# Minibinder variants against Myxoma virus M9

The target was M9 from Myxoma virus.

Target sequence: MSRTLLRFLEDGAMSDVTVVAGDSTFLGHKVILSLHSDYFYRLFNGDFTSPDTVTLDATDDAVRTVFTYMYAGCDGLNDRTIDDLQSIIVLADYLGITKLVDECVRRIVSKVDVLNCVGVYTFAETYHITDLQRAAKTFLTELLGSKEAFEELSIPRRCGYRVKGNA

Starting binder: DSVPERIEQMYLEKLAEAREVIRELKEAGVPFDRETKKEVAATNFRKFFRAWMEYLDENGIDEAEFMHLRLMDLQRLLNEIKAA

Modelled complex:
Amino acid sequence: MSRTLLRFLEDGAMSDVTVVAGDSTFLGHKVILSLHSDYFYRLFNGDFTSPDTVTLDATDDAVRTVFTYMYAGCDGLNDRTIDDLQSIIVLADYLGITKLVDECVRRIVSKVDVLNCVGVYTFAETYHITDLQRAAKTFLTELLGSKEAFEELSIPRRCGYRVKGNA
Amino acid sequence: DSVPERIEQMYLEKLAEAREVIRELKEAGVPFDRETKKEVAATNFRKFFRAWMEYLDENGIDEAEFMHLRLMDLQRLLNEIKAA
Repeated sequence: MSRTLLRFLEDGAMSDVTVVAGDSTFLGHKVILSLHSDYFYRLFNGDFTSPDTVTLDATDDAVRTVFTYMYAGCDGLNDRTIDDLQSIIVLADYLGITKLVDECVRRIVSKVDVLNCVGVYTFAETYHITDLQRAAKTFLTELLGSKEAFEELSIPRRCGYRVKGNA
Repeated sequence: DSVPERIEQMYLEKLAEAREVIRELKEAGVPFDRETKKEVAATNFRKFFRAWMEYLDENGIDEAEFMHLRLMDLQRLLNEIKAA
């Protein structure tokens, strides 16, 4: 029978640490967490006794996504909202999982639009995510600096009051 | 009025304009879907930015000092459009 690291996360078999996120718990493996996370490496391999329980300030979904990435290399980011991606990036950055942070940034950048750009910029500034801040700032600058595009997006003042979409 | 107070007044004027456009669209039965919200937001962002730049330029004020207030007001306006 073939075993994968993800099965150990799912079963909790041979777990040596409990990770708590809100009301959820995850049975983890210190060696696997330490391999992929600078935070866990320092936590479990320092000069002091490593803890048996770790509390994370994160949603269940964010922890599940990040842990699945560490155990299986699958990021599961393709159908995520920006809000989900932001929760994941905050946890991944806190845990020092730079590759996952970069993957989240790329997906958020692909989703930036006029409705979310200010929120993305403010988020990136708050959490010091330089690549995301730059991308959002570029989008805002292009949106706000183009006089010609401004006229094309004006709402028609006609009977019917239809707003024409740019698809 | 101080510069922050003038910026707040300009925000309230642009919010009122956005609310009017949204109300007219709803009365006309136009679906206020994501693409329509994007167009309303883009139009109002550009009008707000233009009004700000004219005010700051006319009064010789450095825009860098007030960038955070601009972003706050844009976010407030966006929240109104998204919730409509």

Every structure and binding effect described here was computed rather than measured.

## The binder's second and third helices

The swaps R34P, A41G, L71N and L78Y together appeared to impair predicted binding. Neither this design nor the start could be placed reliably on M9, so contacts offered no explanation, although proline and glycine often weaken helices. The start remained the incumbent, the best design so far.

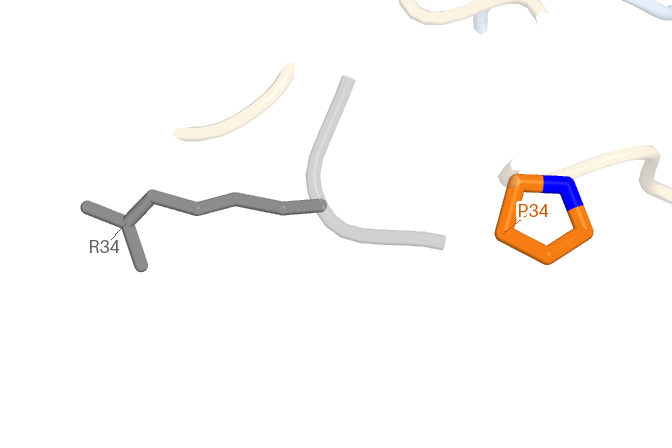
R34P, with the old binder laid onto the new pose and no target residue near enough to draw; close-ups show old side chains in gray, new ones in orange and target residues in blue. Throughout, dashed lines are the polar contacts of just the one model drawn; a bond that most other predictions lack is treated as absent in the text.

The next design carried R46V, which tended to worsen modelled binding and was dropped. It put a short, branched side chain in place of a long, charged one on helix 2. The binder's placement stayed uncertain, leaving the cause unclear.

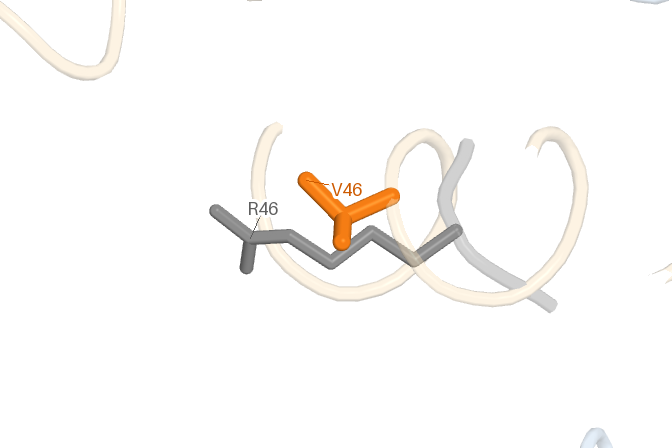
R46V, with the old binder laid onto the new pose and no target residue within drawing range.

When F66V and M67F were applied to helix 3, predicted binding rose sharply. The binder now took a well-defined position, with its F67 against target Y121 and K137, while V66 made no lasting contact. A phenyl ring suits both a tyrosine ring and the hydrocarbon stem of a lysine, which suggested a role for F67, but the swaps were never separated. This design became the incumbent.

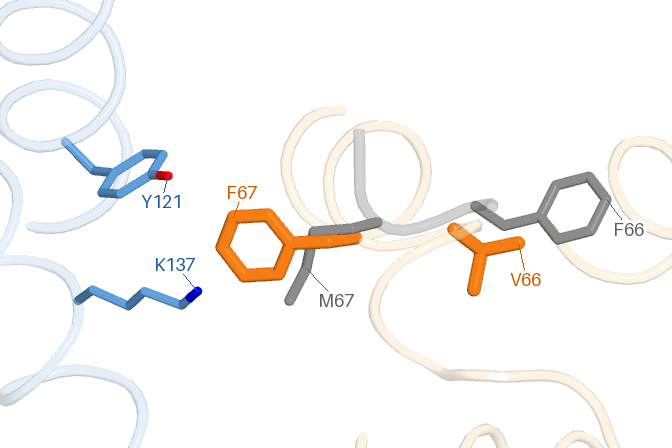
M67F and F66V, with target Y121 and K137.

When T36D, K37M, T43V and R50L were modelled on helix 2, the complex was strongly destabilized, and the incumbent stood. Binder K37 had rested on target L115, T43 on target I155 and R50 on target F150, while T36 had no steady partner. The variant could no longer be placed with confidence. Three polar side chains had turned hydrophobic at once, and no single swap could be blamed.

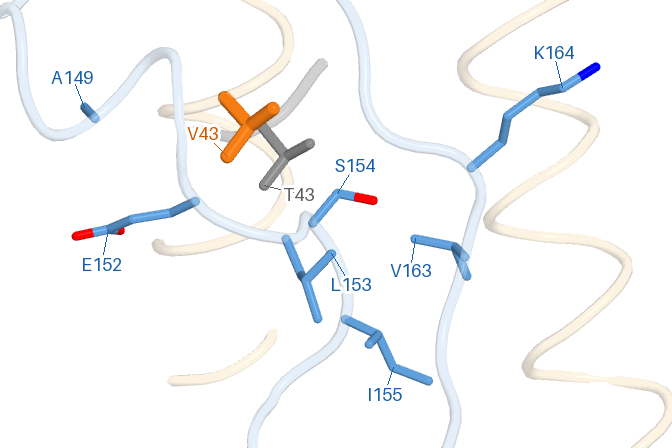
T43V, with target A149, E152 through I155, V163 and K164.

## Around target D113 and Y121

R34I appeared to impair predicted binding severely and was not kept. On helix 2, binder R34 had formed a salt bridge with target D113 and lain against L115 in the same target loop; with isoleucine, the complex lost its defined arrangement. Isoleucine can pack against leucine but cannot pair with aspartate, so the missing charge was the likely cause.

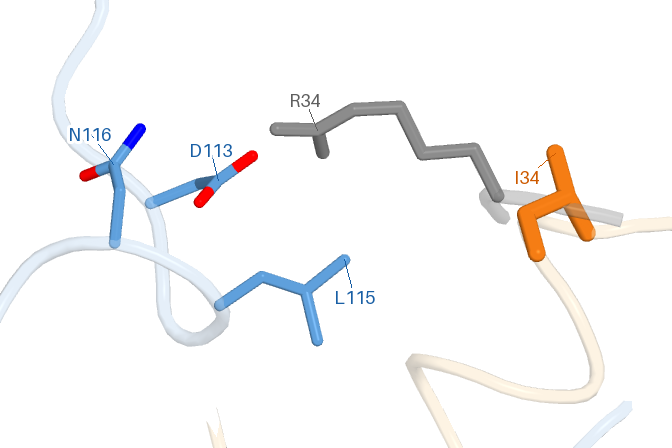
R34I, laid onto the earlier design's pose, with target D113, L115 and N116.

Next came L71F on helix 3, which tended to worsen computed binding greatly and was also dropped. Binder L71 had fitted against target V118 and Y121, whereas the variant had no reliable placement. Since both side chains are hydrophobic, the larger, rigid ring probably did not fit the space.

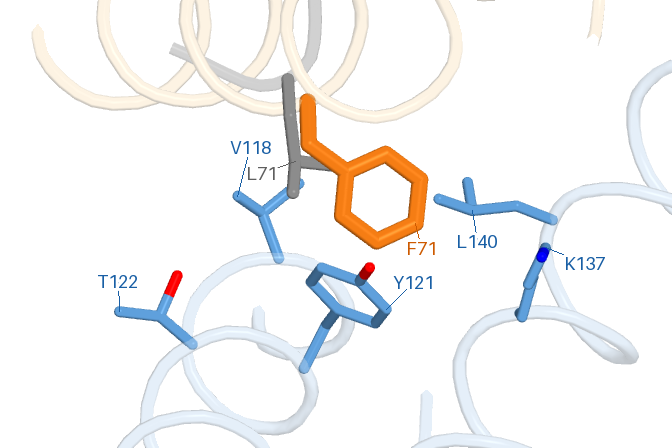
L71F, with target V118, Y121, T122, K137 and L140.

## Around target F150 and L153

With E39R, K47L, F49W and R50E applied to helix 2, predicted binding stayed about flat, and the incumbent was retained. Binder position 39 moved from target I155 to L153, and W49 kept the contact F49 had made with target L144. L47 lost a glancing touch with target V163, K164 and G165, and E50 lost target F150. Binder T43 also left target I155, while binder R46 lost both target L153 and a hydrogen bond to the target L143 backbone. Either these contacts mattered little, or the swaps offset one another.

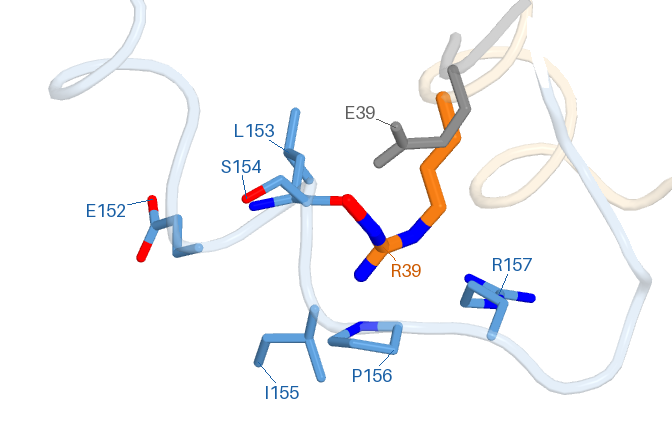
E39R, with target E152 through R157.

When E39L was modelled alone, the complex was destabilized, and the swap was discarded. Binder L39 met target L153 instead of I155, the binder shifted, and its R46 lost contact with target L153. The same changes of partner had accompanied E39R without a net penalty, so they did not by themselves explain the decline.

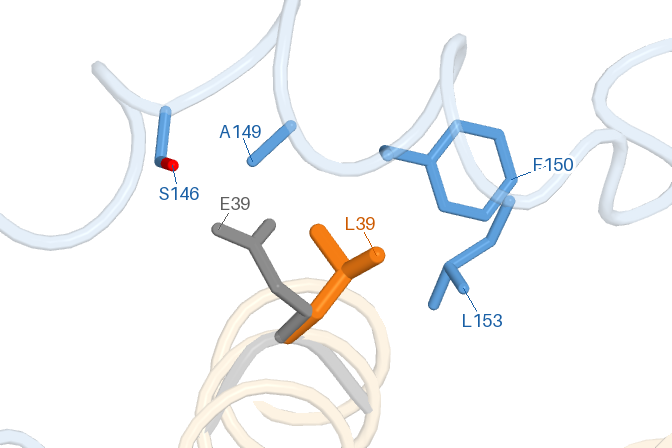
E39L, with the old binder laid onto the new pose and target A149, F150 and L153 among the residues drawn.

## Binder helix 1 and the contact with target E125

A28I and H68K together appeared to weaken predicted binding greatly, and neither was carried forward. Binder A28 on helix 1 had no steady target contact, but H68 on helix 3 had packed against target E125 and hydrogen-bonded to it. The variant's placement was uncertain, even though lysine could in principle pair with glutamate. Histidine's shape may have mattered, or the added bulk at position 28 may have interfered.

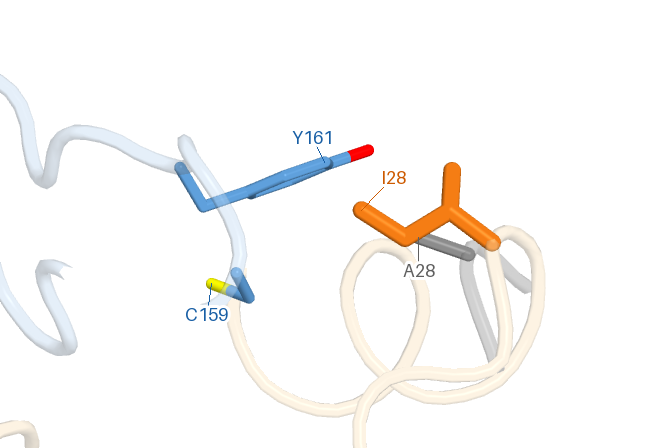
A28I, laid onto the earlier design's pose, with target C159 and Y161.

The following design carried M10I on helix 1, which tended to improve modelled binding. Neither side chain held a contact with M9. The binder shifted, separating its T43 from target I155 and its R46 from target L153. These losses did not explain the gain, which may have come from packing within the binder. M10I joined the incumbent.

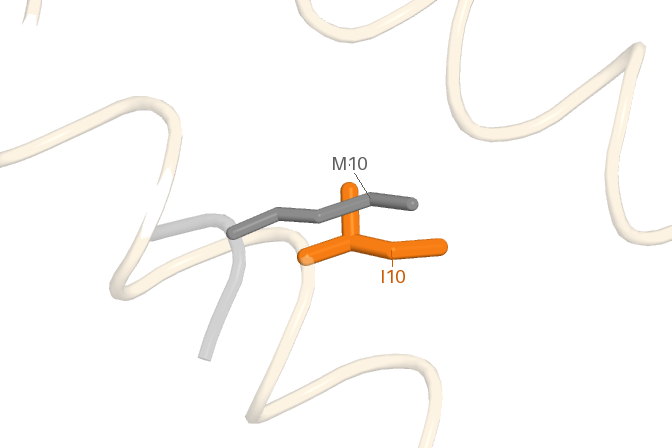
M10I, with no target residue close enough to draw.

## The hydrophobic surface around target L115 and V118

Once F45L, F48L, D73F and L74M were applied, predicted binding went up. Binder F45 on helix 2 had packed against target V114, V118 and L140, whereas L45 only grazed target V114, L143 and L144. On helix 3, L74 had rested on target V118 and L140, and M74 merely brushed those residues and L144. Binder positions 48 and 73 had no steady target partner before or after.

The binder also shifted, and its Q75 gained a hydrogen bond to the target G119 backbone. Binder F67 lost target K137, L71 lost target V118, and K82 lost its hydrogen bond to the target L115 backbone. The new seating may have been more favorable overall, but no one swap could be credited. All four entered the incumbent.

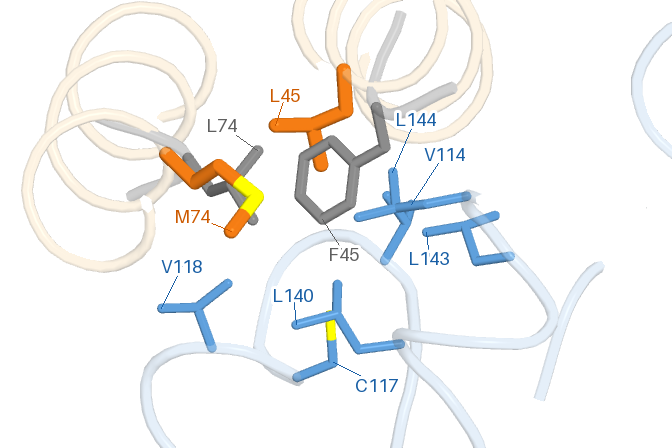
F45L and L74M, with target V114, C117, V118, L140, L143 and L144.

When L78H was modelled on helix 3, the complex was greatly destabilized. Binder L78 had lain against target L115 and V118, but histidine only skimmed L115. The binder moved and its M74 settled against target V118, evidently without making up the loss. A polar ring probably suited this hydrophobic patch poorly, and leucine was retained.

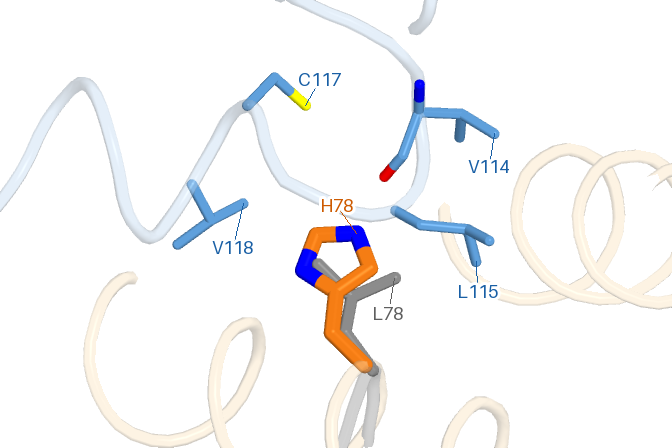
L78H, with the old binder laid onto the new pose, beside target V114, L115, C117 and V118.

F49I, Q75E, L78V and K82R together appeared to impair computed binding severely, so the incumbent stood. In a shifted pose, binder I49 still reached target L144, and R82 hydrogen-bonded to the backbone of target L115, a residue K82 had packed against. Binder E75 lost the hydrogen bond to target G119 and only grazed that residue and V118, while V78 kept target L115 but lost V118. Glutamate lacks glutamine's hydrogen-bond donor and valine is shorter than leucine, so both swaps may have contributed.

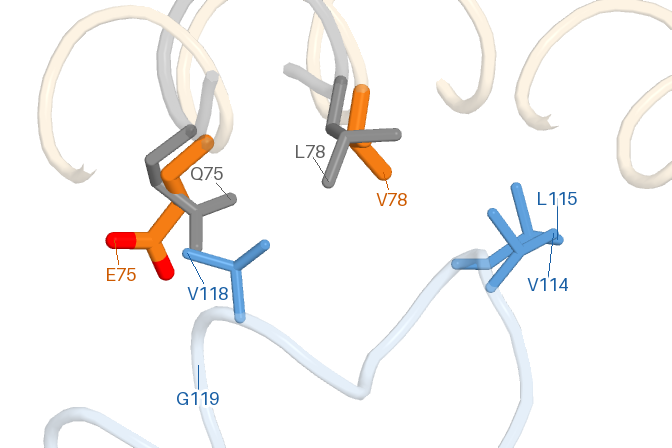
L78V and Q75E, with target V114, L115, V118 and G119.

Another design carried L25F on helix 1, which tended to leave predicted binding alone. Neither side chain made a lasting contact with M9, consistent with a position that had room for extra bulk but little part in binding. The swap was not adopted.

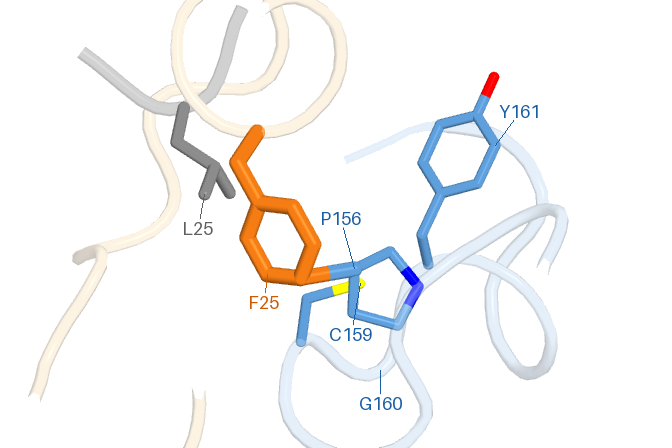
L25F, with target P156, C159, G160 and Y161.

With Q75V applied to helix 3, predicted binding went down. Binder V75 still packed against target V118, but the hydrogen bond to the target G119 backbone was gone and the pose shifted. In line with the design containing Q75E, this suggested that the glutamine amide supplied something packing alone could not. Q75 stayed.

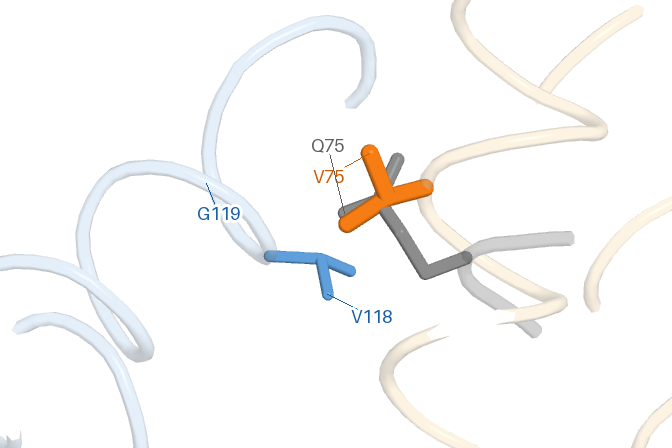
Q75V, with target V118 and G119.

## The interface as a whole

The best design carried M10I, F45L, F48L, F66V, M67F, D73F and L74M. Its predicted binding was far better than that of the start, and its interface was modelled with confidence.

Best binder: DSVPERIEQIYLEKLAEAREVIRELKEAGVPFDRETKKEVAATNLRKLFRAWMEYLDENGIDEAEVFHLRLMFMQRLLNEIKAA

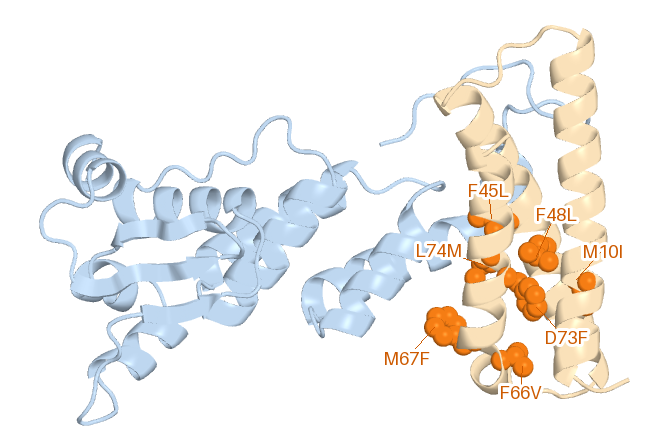
The whole final complex, with the target in pale blue, the binder in pale orange and side chains that differ from the start as orange spheres.

The predictions favored a binder that covered M9's hydrophobic surface with helices 2 and 3 and added well-placed polar contacts. Single swaps gave the clearest support to four binder residues: a positively charged R34 for target D113, a leucine at 71 beside target Y121, a hydrogen-bonding Q75 for the target G119 backbone, and a hydrophobic L78 spanning target L115 and V118. Paired swaps pointed less firmly to an aromatic F67 against target Y121 and to H68 against target E125.

Other helix 2 contacts completed the modelled interface, though their individual worth was less certain. Binder K37, K38 and A41 lined the target loop from D113 to L115, with K38 also pairing with target D113. Binder R46, F49 and R50 covered target L143, L144 and F150. Contacts near target I155 seemed dispensable.

The predictions disfavored hydrophobic replacements for binder R34, E39, R46 or Q75, a bulky ring at position 71, and a polar ring at position 78.